# Minibinder variants against an adhesin head domain

The target was a putative auto-transporter adhesin head GIN domain-containing protein from Pseudomonadota.

Target sequence: MKRAAIAALLTLASLSAQAAEQVRNVTPFKTIDARGPVSLVVEVGKAHSVRVEGNQKFIERVTTEVVNGELRLGFEDKNRNNVNIKDGERVVVTMPELASFRGEGAGLMVLNNVRGEHFDVNYRGAGSLQMNGRVGHLRLNAEGVGEVVAKDLVAQDADVTFRGIGEVSVHAKNRLNASVQGLGNLTYYGKPQSVSRSVSGIGNVTAAK

Starting binder: QSMTYKPNDTLKERNKRSSEGIAEKMAEKLKKKGIKDPELLELLKKMEEAAEKLDNKYSELMELRSLGEQFEKAMEKYQ

Predicted starting complex, target first:
Amino acid sequence: MKRAAIAALLTLASLSAQAAEQVRNVTPFKTIDARGPVSLVVEVGKAHSVRVEGNQKFIERVTTEVVNGELRLGFEDKNRNNVNIKDGERVVVTMPELASFRGEGAGLMVLNNVRGEHFDVNYRGAGSLQMNGRVGHLRLNAEGVGEVVAKDLVAQDADVTFRGIGEVSVHAKNRLNASVQGLGNLTYYGKPQSVSRSVSGIGNVTAAK
Amino acid sequence: QSMTYKPNDTLKERNKRSSEGIAEKMAEKLKKKGIKDPELLELLKKMEEAAEKLDNKYSELMELRSLGEQFEKAMEKYQ
């Protein structure tokens, strides 16, 4: 009897370590600021929702708050340096419209179905930022080590600054203004009619074949 | 390279794949410009070693970013 109770308790503890989720109740927002060791998936074109996926420890450490129409995603600072970024640990955000994204830190950040006349992105990270959708004017400022994959984010006009080491892909149909510093490589798609490029250091700005 | 996010790829595998060979490509770019600065070459070596040992720990990713920032600062004298 007591051995069966101990085994049941250990089984319950094992089940509690499996992936879980918690919905966060927030007010509407149009912009996102994500910081720390938090992977993120944003789905645009849906009702507002914020969900944290992961084990109990991860869920407890992720902070969520909306201030002046901006969703702020954070992580409890005192444990930040010892955190492993795991595939099953992420925040999933849905929203009707995303006007601006700011990301700082590490992990995989994916922005799906971005739409609008203007879209501003500021990213300073070590990892991957991936974006897709259709916008009028893209302003992308990226710093760090890794990749920014935006070849499927179709912009009419794009102003792109990359400072760091790694790979950036963008898509512009009409006009591209690209500035690359350091060792970054920027590849552009869409055969824009006007390309202005500035390269400082030993990076490149090249058209996709 | 075009990379589409899929849940079946681990972050560790993706980050390691995206960071591998970057230092080699950058060393080749330095050679083509005739830049043989030992400080820059040592930083590239440290970045490659950090990328090879990367295990998706937040501090390791921040260290890699710091090395990249140090490299960019050291490159300013060649601009």

All structures and binding outcomes here were computed, with no experimental measurements behind them.

## 1. N56V+K57Q

In a binder loop, N56 hydrogen-bonded to the backbone of target I85, and K57 lay against target N82. The variant was predicted to bind less readily, so the starting design remained the current lead. It could not be placed reliably, but valine's inability to replace asparagine's side-chain hydrogen bond may have contributed.

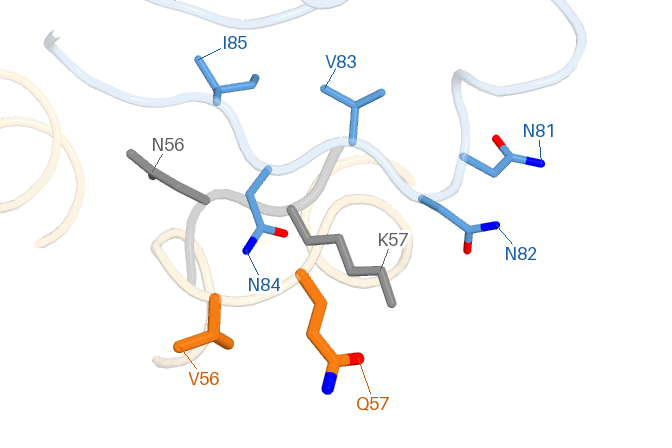
N56V+K57Q overlaid on the earlier pose near target N82 and I85, with old side chains gray, new ones orange and target residues blue. These views use one predicted model apiece and draw its polar contacts as dashes; the text goes by what most predictions agree on, which may be fewer bonds.

## 2. S18I+K57P

S18, in the binder's first helix, grazed target E147, while K57 touched target N82. This variant was predicted to bind more tightly and became the current lead. I18 packed against target G146 and E147, whereas P57 made only glancing contacts. The larger isoleucine plausibly buried more surface, though neither mutation was tested alone.

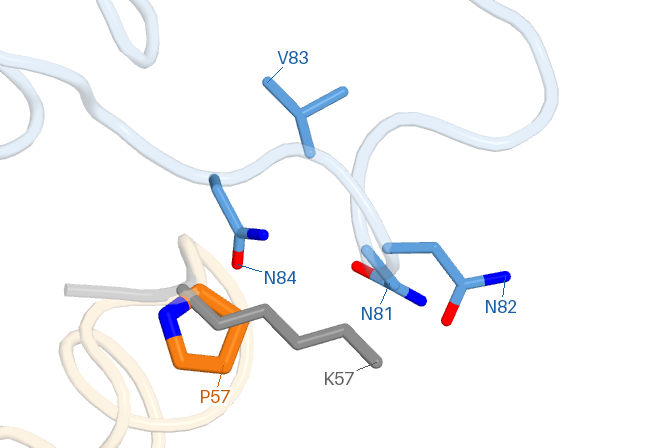
K57P beside target N81, N82, V83 and N84.

## 3. K33V+E69D+Q79Y

Binder K33 in helix 1 touched target I202, E69 in helix 3 formed a salt bridge with target R124, and terminal Q79 met target G201. The combination was a downgrade to predicted binding and was dropped. V33 and Y79 still made contact, but the shorter D69 scarcely reached target R124. Losing that bridge, along with binder N56's hydrogen bonds, may explain the decline.

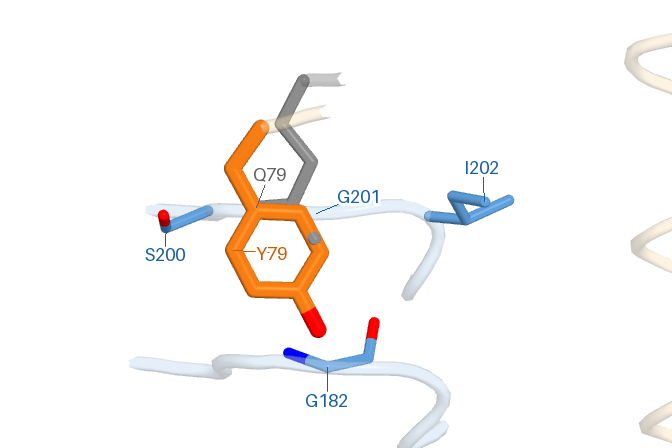
Q79Y beside target S200 and G201.

## 4. R65D+E69R+Q79V

In binder helix 3, R65 hydrogen-bonded to the backbone of target R124, and E69 paired with its charge; Q79 touched target G201. The modelled variant bound less readily than the current lead. D65 lost the hydrogen bond and touched target V145, while V79 kept its neighbour. R69 bridged to target E143 but brought positive charge near target R124, probably a poor exchange.

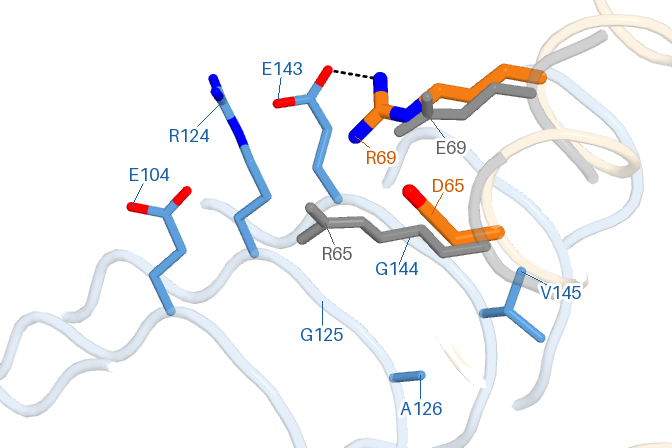
R65D+E69R near target R124, E143 and V145.

## 5. S59E

S59, near the start of binder helix 3, nestled against target N81 and hydrogen-bonded to its backbone. The variant was predicted to bind far less tightly than the current lead. No dependable pose emerged, but a long, charged glutamate may have been unable to replace serine's short-range hydroxyl bond.

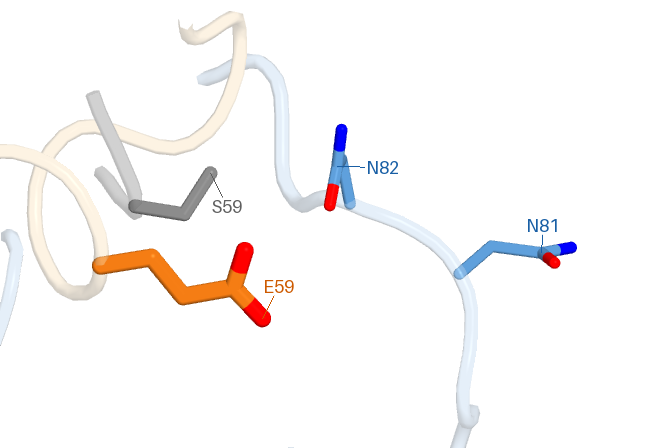
S59E beside target N81 and N82.

## 6. T10A

T10, in the loop before binder helix 1, only brushed target D87. Alanine was a large downgrade to predicted binding, and the complex's arrangement became uncertain. So light a contact did not explain the loss, although threonine often stabilizes the start of a helix.

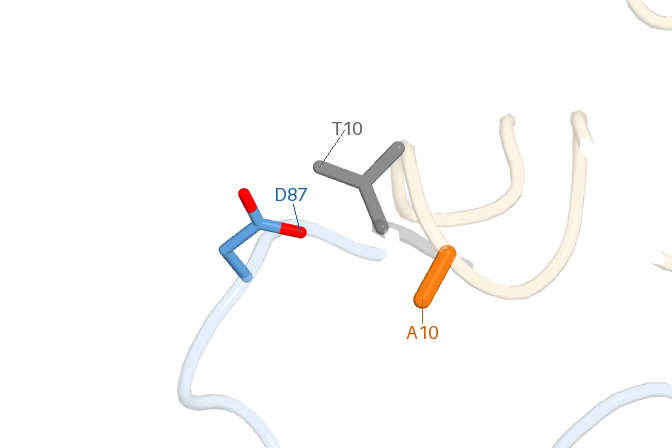
T10A beside target D87.

## 7. M62T+R65L+G68F

Along binder helix 3, M62 grazed target G105, R65 bonded to target R124's backbone, and G68 skimmed target V145 and I165. The variant was expected to bind less readily and was set aside. T62 had no steady partner, L65 met target E143, and F68 lay against target R163, G164 and G182. The binder shifted, perhaps because of the added ring or the missing hydrogen bond.

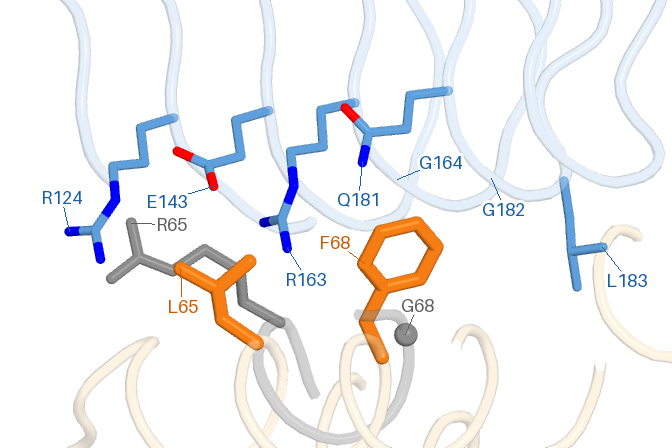
R65L+G68F near target R124, E143 and R163, with the old binder overlaid on the new pose.

## 8. L64F+R65D

Binder L64 in helix 3 lightly touched target V145, while R65 contacted target R124 and G144. Computed binding was far weaker than for the current lead, and no trustworthy pose resulted. R65D had accompanied a smaller loss in variant 4, suggesting that the bulky phenylalanine added to the harm.

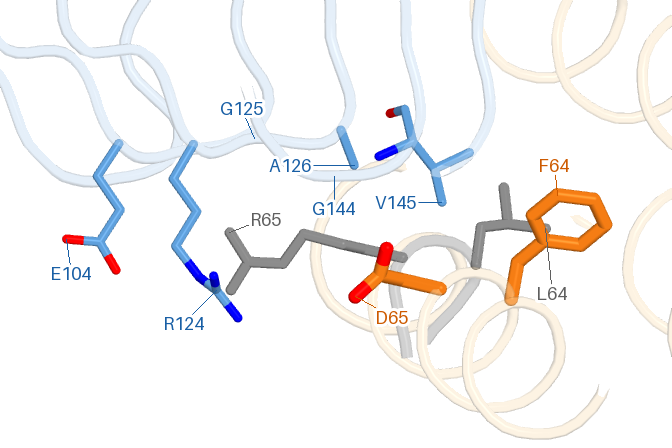
L64F+R65D near target R124, G144 and V145.

## 9. I22A+L61I+Q79D

Binder I22 in helix 1 covered target V145 and I165, L61 in helix 3 met target A106, and Q79 touched target G201. The set downgraded predicted binding and was discarded. In a shifted pose, A22 kept only target I165, I61 added target A126, and D79 nearly lost contact. Reduced hydrophobic packing and lost hydrogen bonds at binder N56 and Y58 were possible causes.

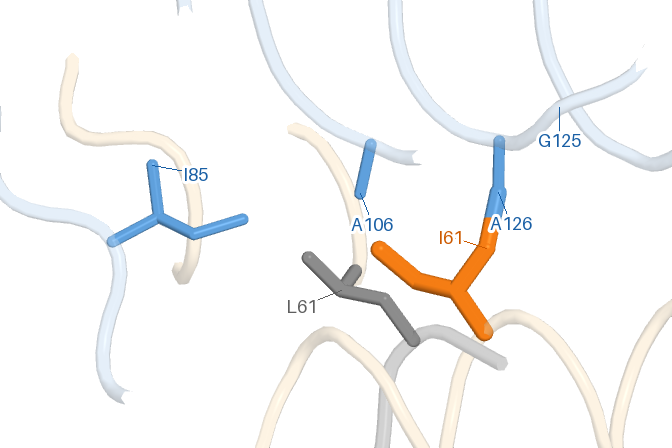
L61I beside target A106 and A126.

## 10. K32E+P57K+L64I

Binder K32 in helix 1 had no steady target contact, loop residue P57 brushed target N81, V83 and N84, and L64 grazed target V145. The variant was predicted to bind far more readily and became the current lead, restoring the original K57.

The new side chains made little or no contact themselves. Elsewhere, binder K25 and M26 gained packing against target I165, and D55 gained a hydrogen bond to target N84, although some other packing was lost. The benefit was probably indirect and could not be assigned to one mutation.

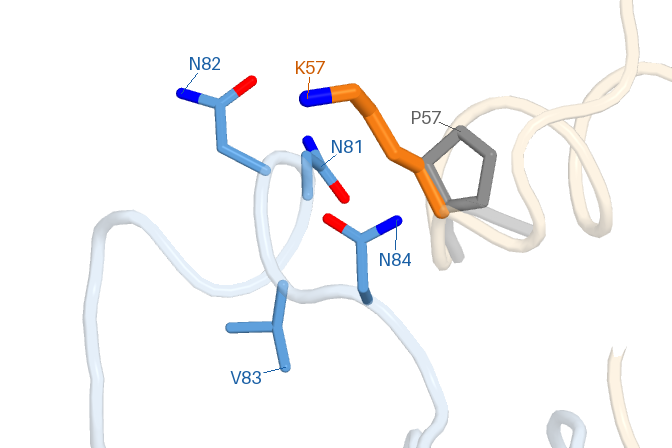
P57K beside target N81 through N84.

## 11. L11V+R14L+Y58F

In binder helix 1, L11 touched target D87 and L108, and R14 formed a salt bridge with target E147. Y58 in helix 3 sat among target G36, P37, R80, G105 and A106. The variant was predicted to bind less tightly than the current lead. V11 and F58 preserved their contacts, leaving the bridge lost by L14 as the likeliest cause.

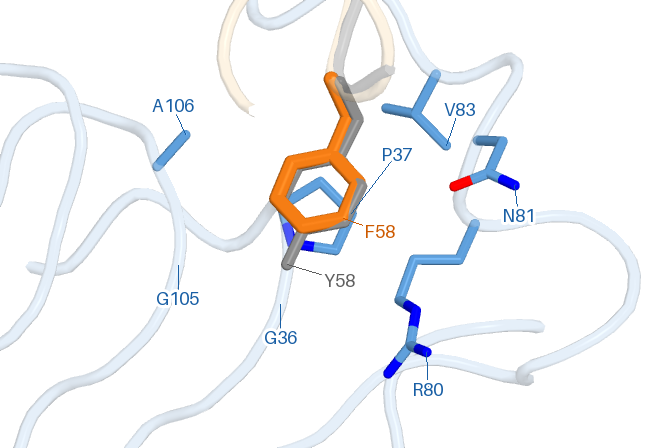
Y58F among target G36, P37, R80, G105 and A106.

## 12. L11Y

Besides its packing, binder L11 made a backbone hydrogen bond to target D87. Tyrosine was a downgrade to modelled binding and was not kept. It retained those contacts and added target S39, I85 and K86, but binder D55 lost a hydrogen bond to target N84. Accommodating the ring may have cost more than its contacts repaid.

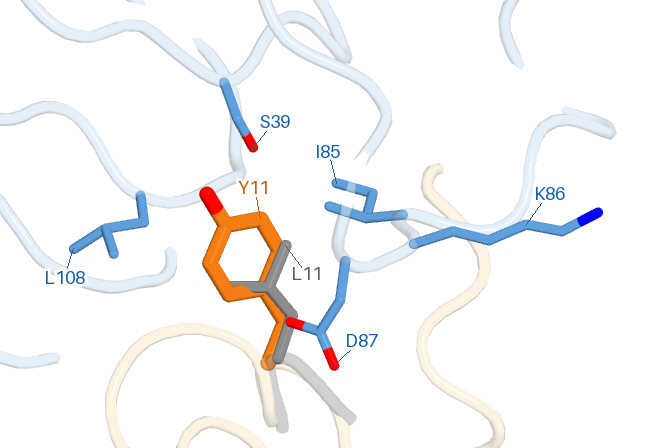
L11Y among target S39, I85, K86, D87 and L108.

## 13. R65Q+E69L

Binder R65 and E69 held target R124 by a hydrogen bond and a salt bridge, respectively. The variant was expected to bind less readily than the current lead. Q65 bonded instead to the backbone of target G125, and L69 rested on target E143. These neutral contacts apparently did not compensate for releasing target R124.

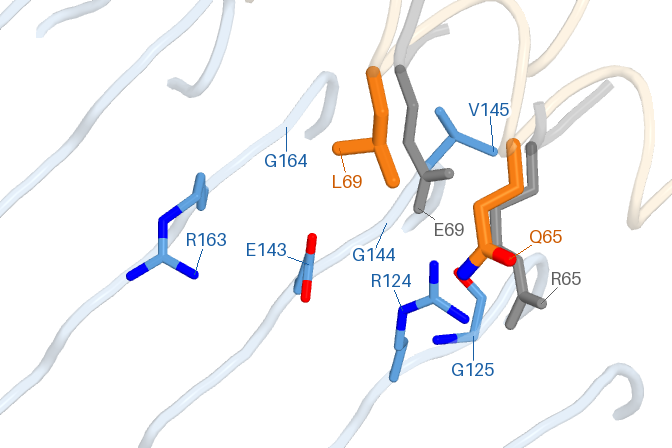
R65Q+E69L near target R124, G125 and E143.

## 14. Y5F+R14Q+M62G

Y5, in the binder's opening loop, skimmed target Q130 and E147; R14 paired with target E147, and M62 covered target G105 and A106. Predicted binding was far weaker than for the current lead. F5 reached target L108 and S128, but Q14 and G62 had no steady partners. The lost bridge, reduced packing and glycine's tendency to loosen helices could all have contributed.

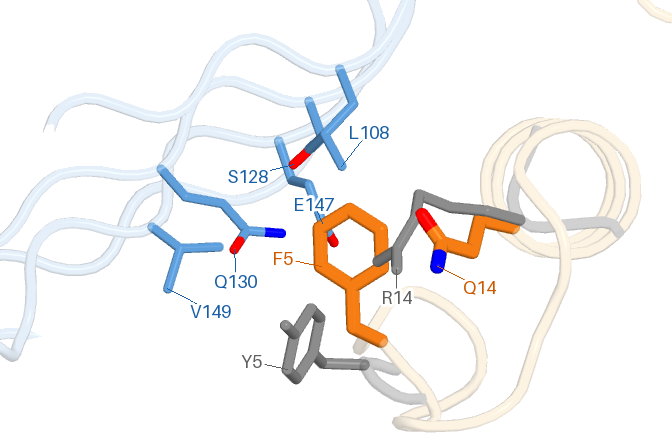
Y5F+R14Q near target L108, S128 and E147.

## 15. K29A

K29 in binder helix 1 lay against target L183 and I202. Alanine was an upgrade to predicted binding, and this variant became the current lead. A29 kept both contacts, while binder K33 and M75 regained target I202 and I18 reached target G127. A small nonpolar group probably suited this hydrophobic patch better than a long, charged one.

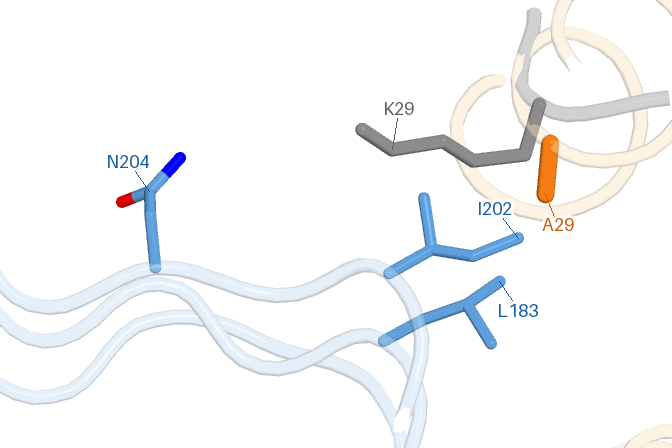
K29A beside target L183 and I202.

## 16. E72Q

E72 in binder helix 3 touched target G182 and formed a salt bridge with target R163. The variant was predicted to bind about as before, so E72 stayed. Q72 hydrogen-bonded to the backbones of target G164 and Q181, which may have offset the lost bridge.

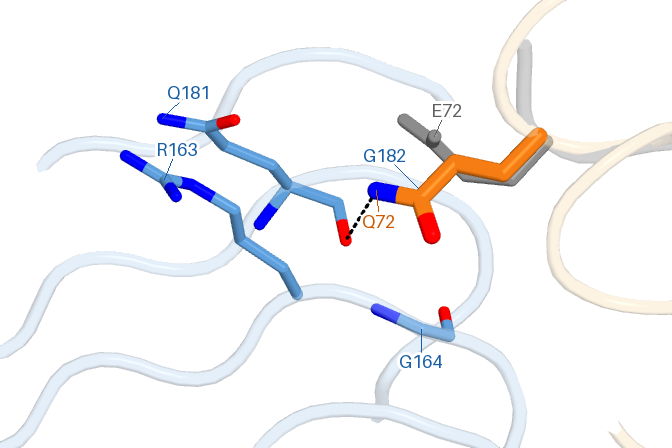
E72Q near target R163, G164, Q181 and G182.

## What the target wanted from a binder

The best design was variant 15, carrying S18I+K29A+K32E+L64I, and it was predicted to bind far better than the starting design.

Final sequence: QSMTYKPNDTLKERNKRISEGIAEKMAEALKEKGIKDPELLELLKKMEEAAEKLDNKYSELMEIRSLGEQFEKAMEKYQ

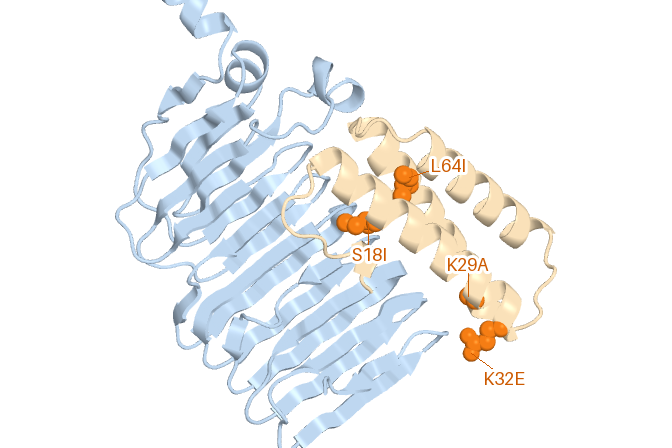
The final complex, with the target pale blue, the binder pale orange and side chains that differ from the start as orange spheres.

The predictions favored a largely nonpolar face on binder helix 1: L11 against target L108, I18 against target G146, I22 and M26 over target I165, and a small A29 beside target L183 and I202. They also favored hydrogen bonds from binder D55, N56, Y58 and S59 to the target stretch from N81 to I85, with an aromatic ring at position 58 and a small hydroxyl side chain at 59.

Among charged residues, the preferred designs paired binder R14 with target E147 and binder E69 with target R124, whose backbone also bonded to binder R65. These were changed only in combinations, so their individual importance remained an inference. Binder position 72 accepted glutamate or glutamine.

Single mutations argued most directly against alanine at binder position 10, glutamate at 59 and tyrosine at 11. Combinations also cautioned against phenylalanine at 64 or 68, glycine at 62 and replacing R65.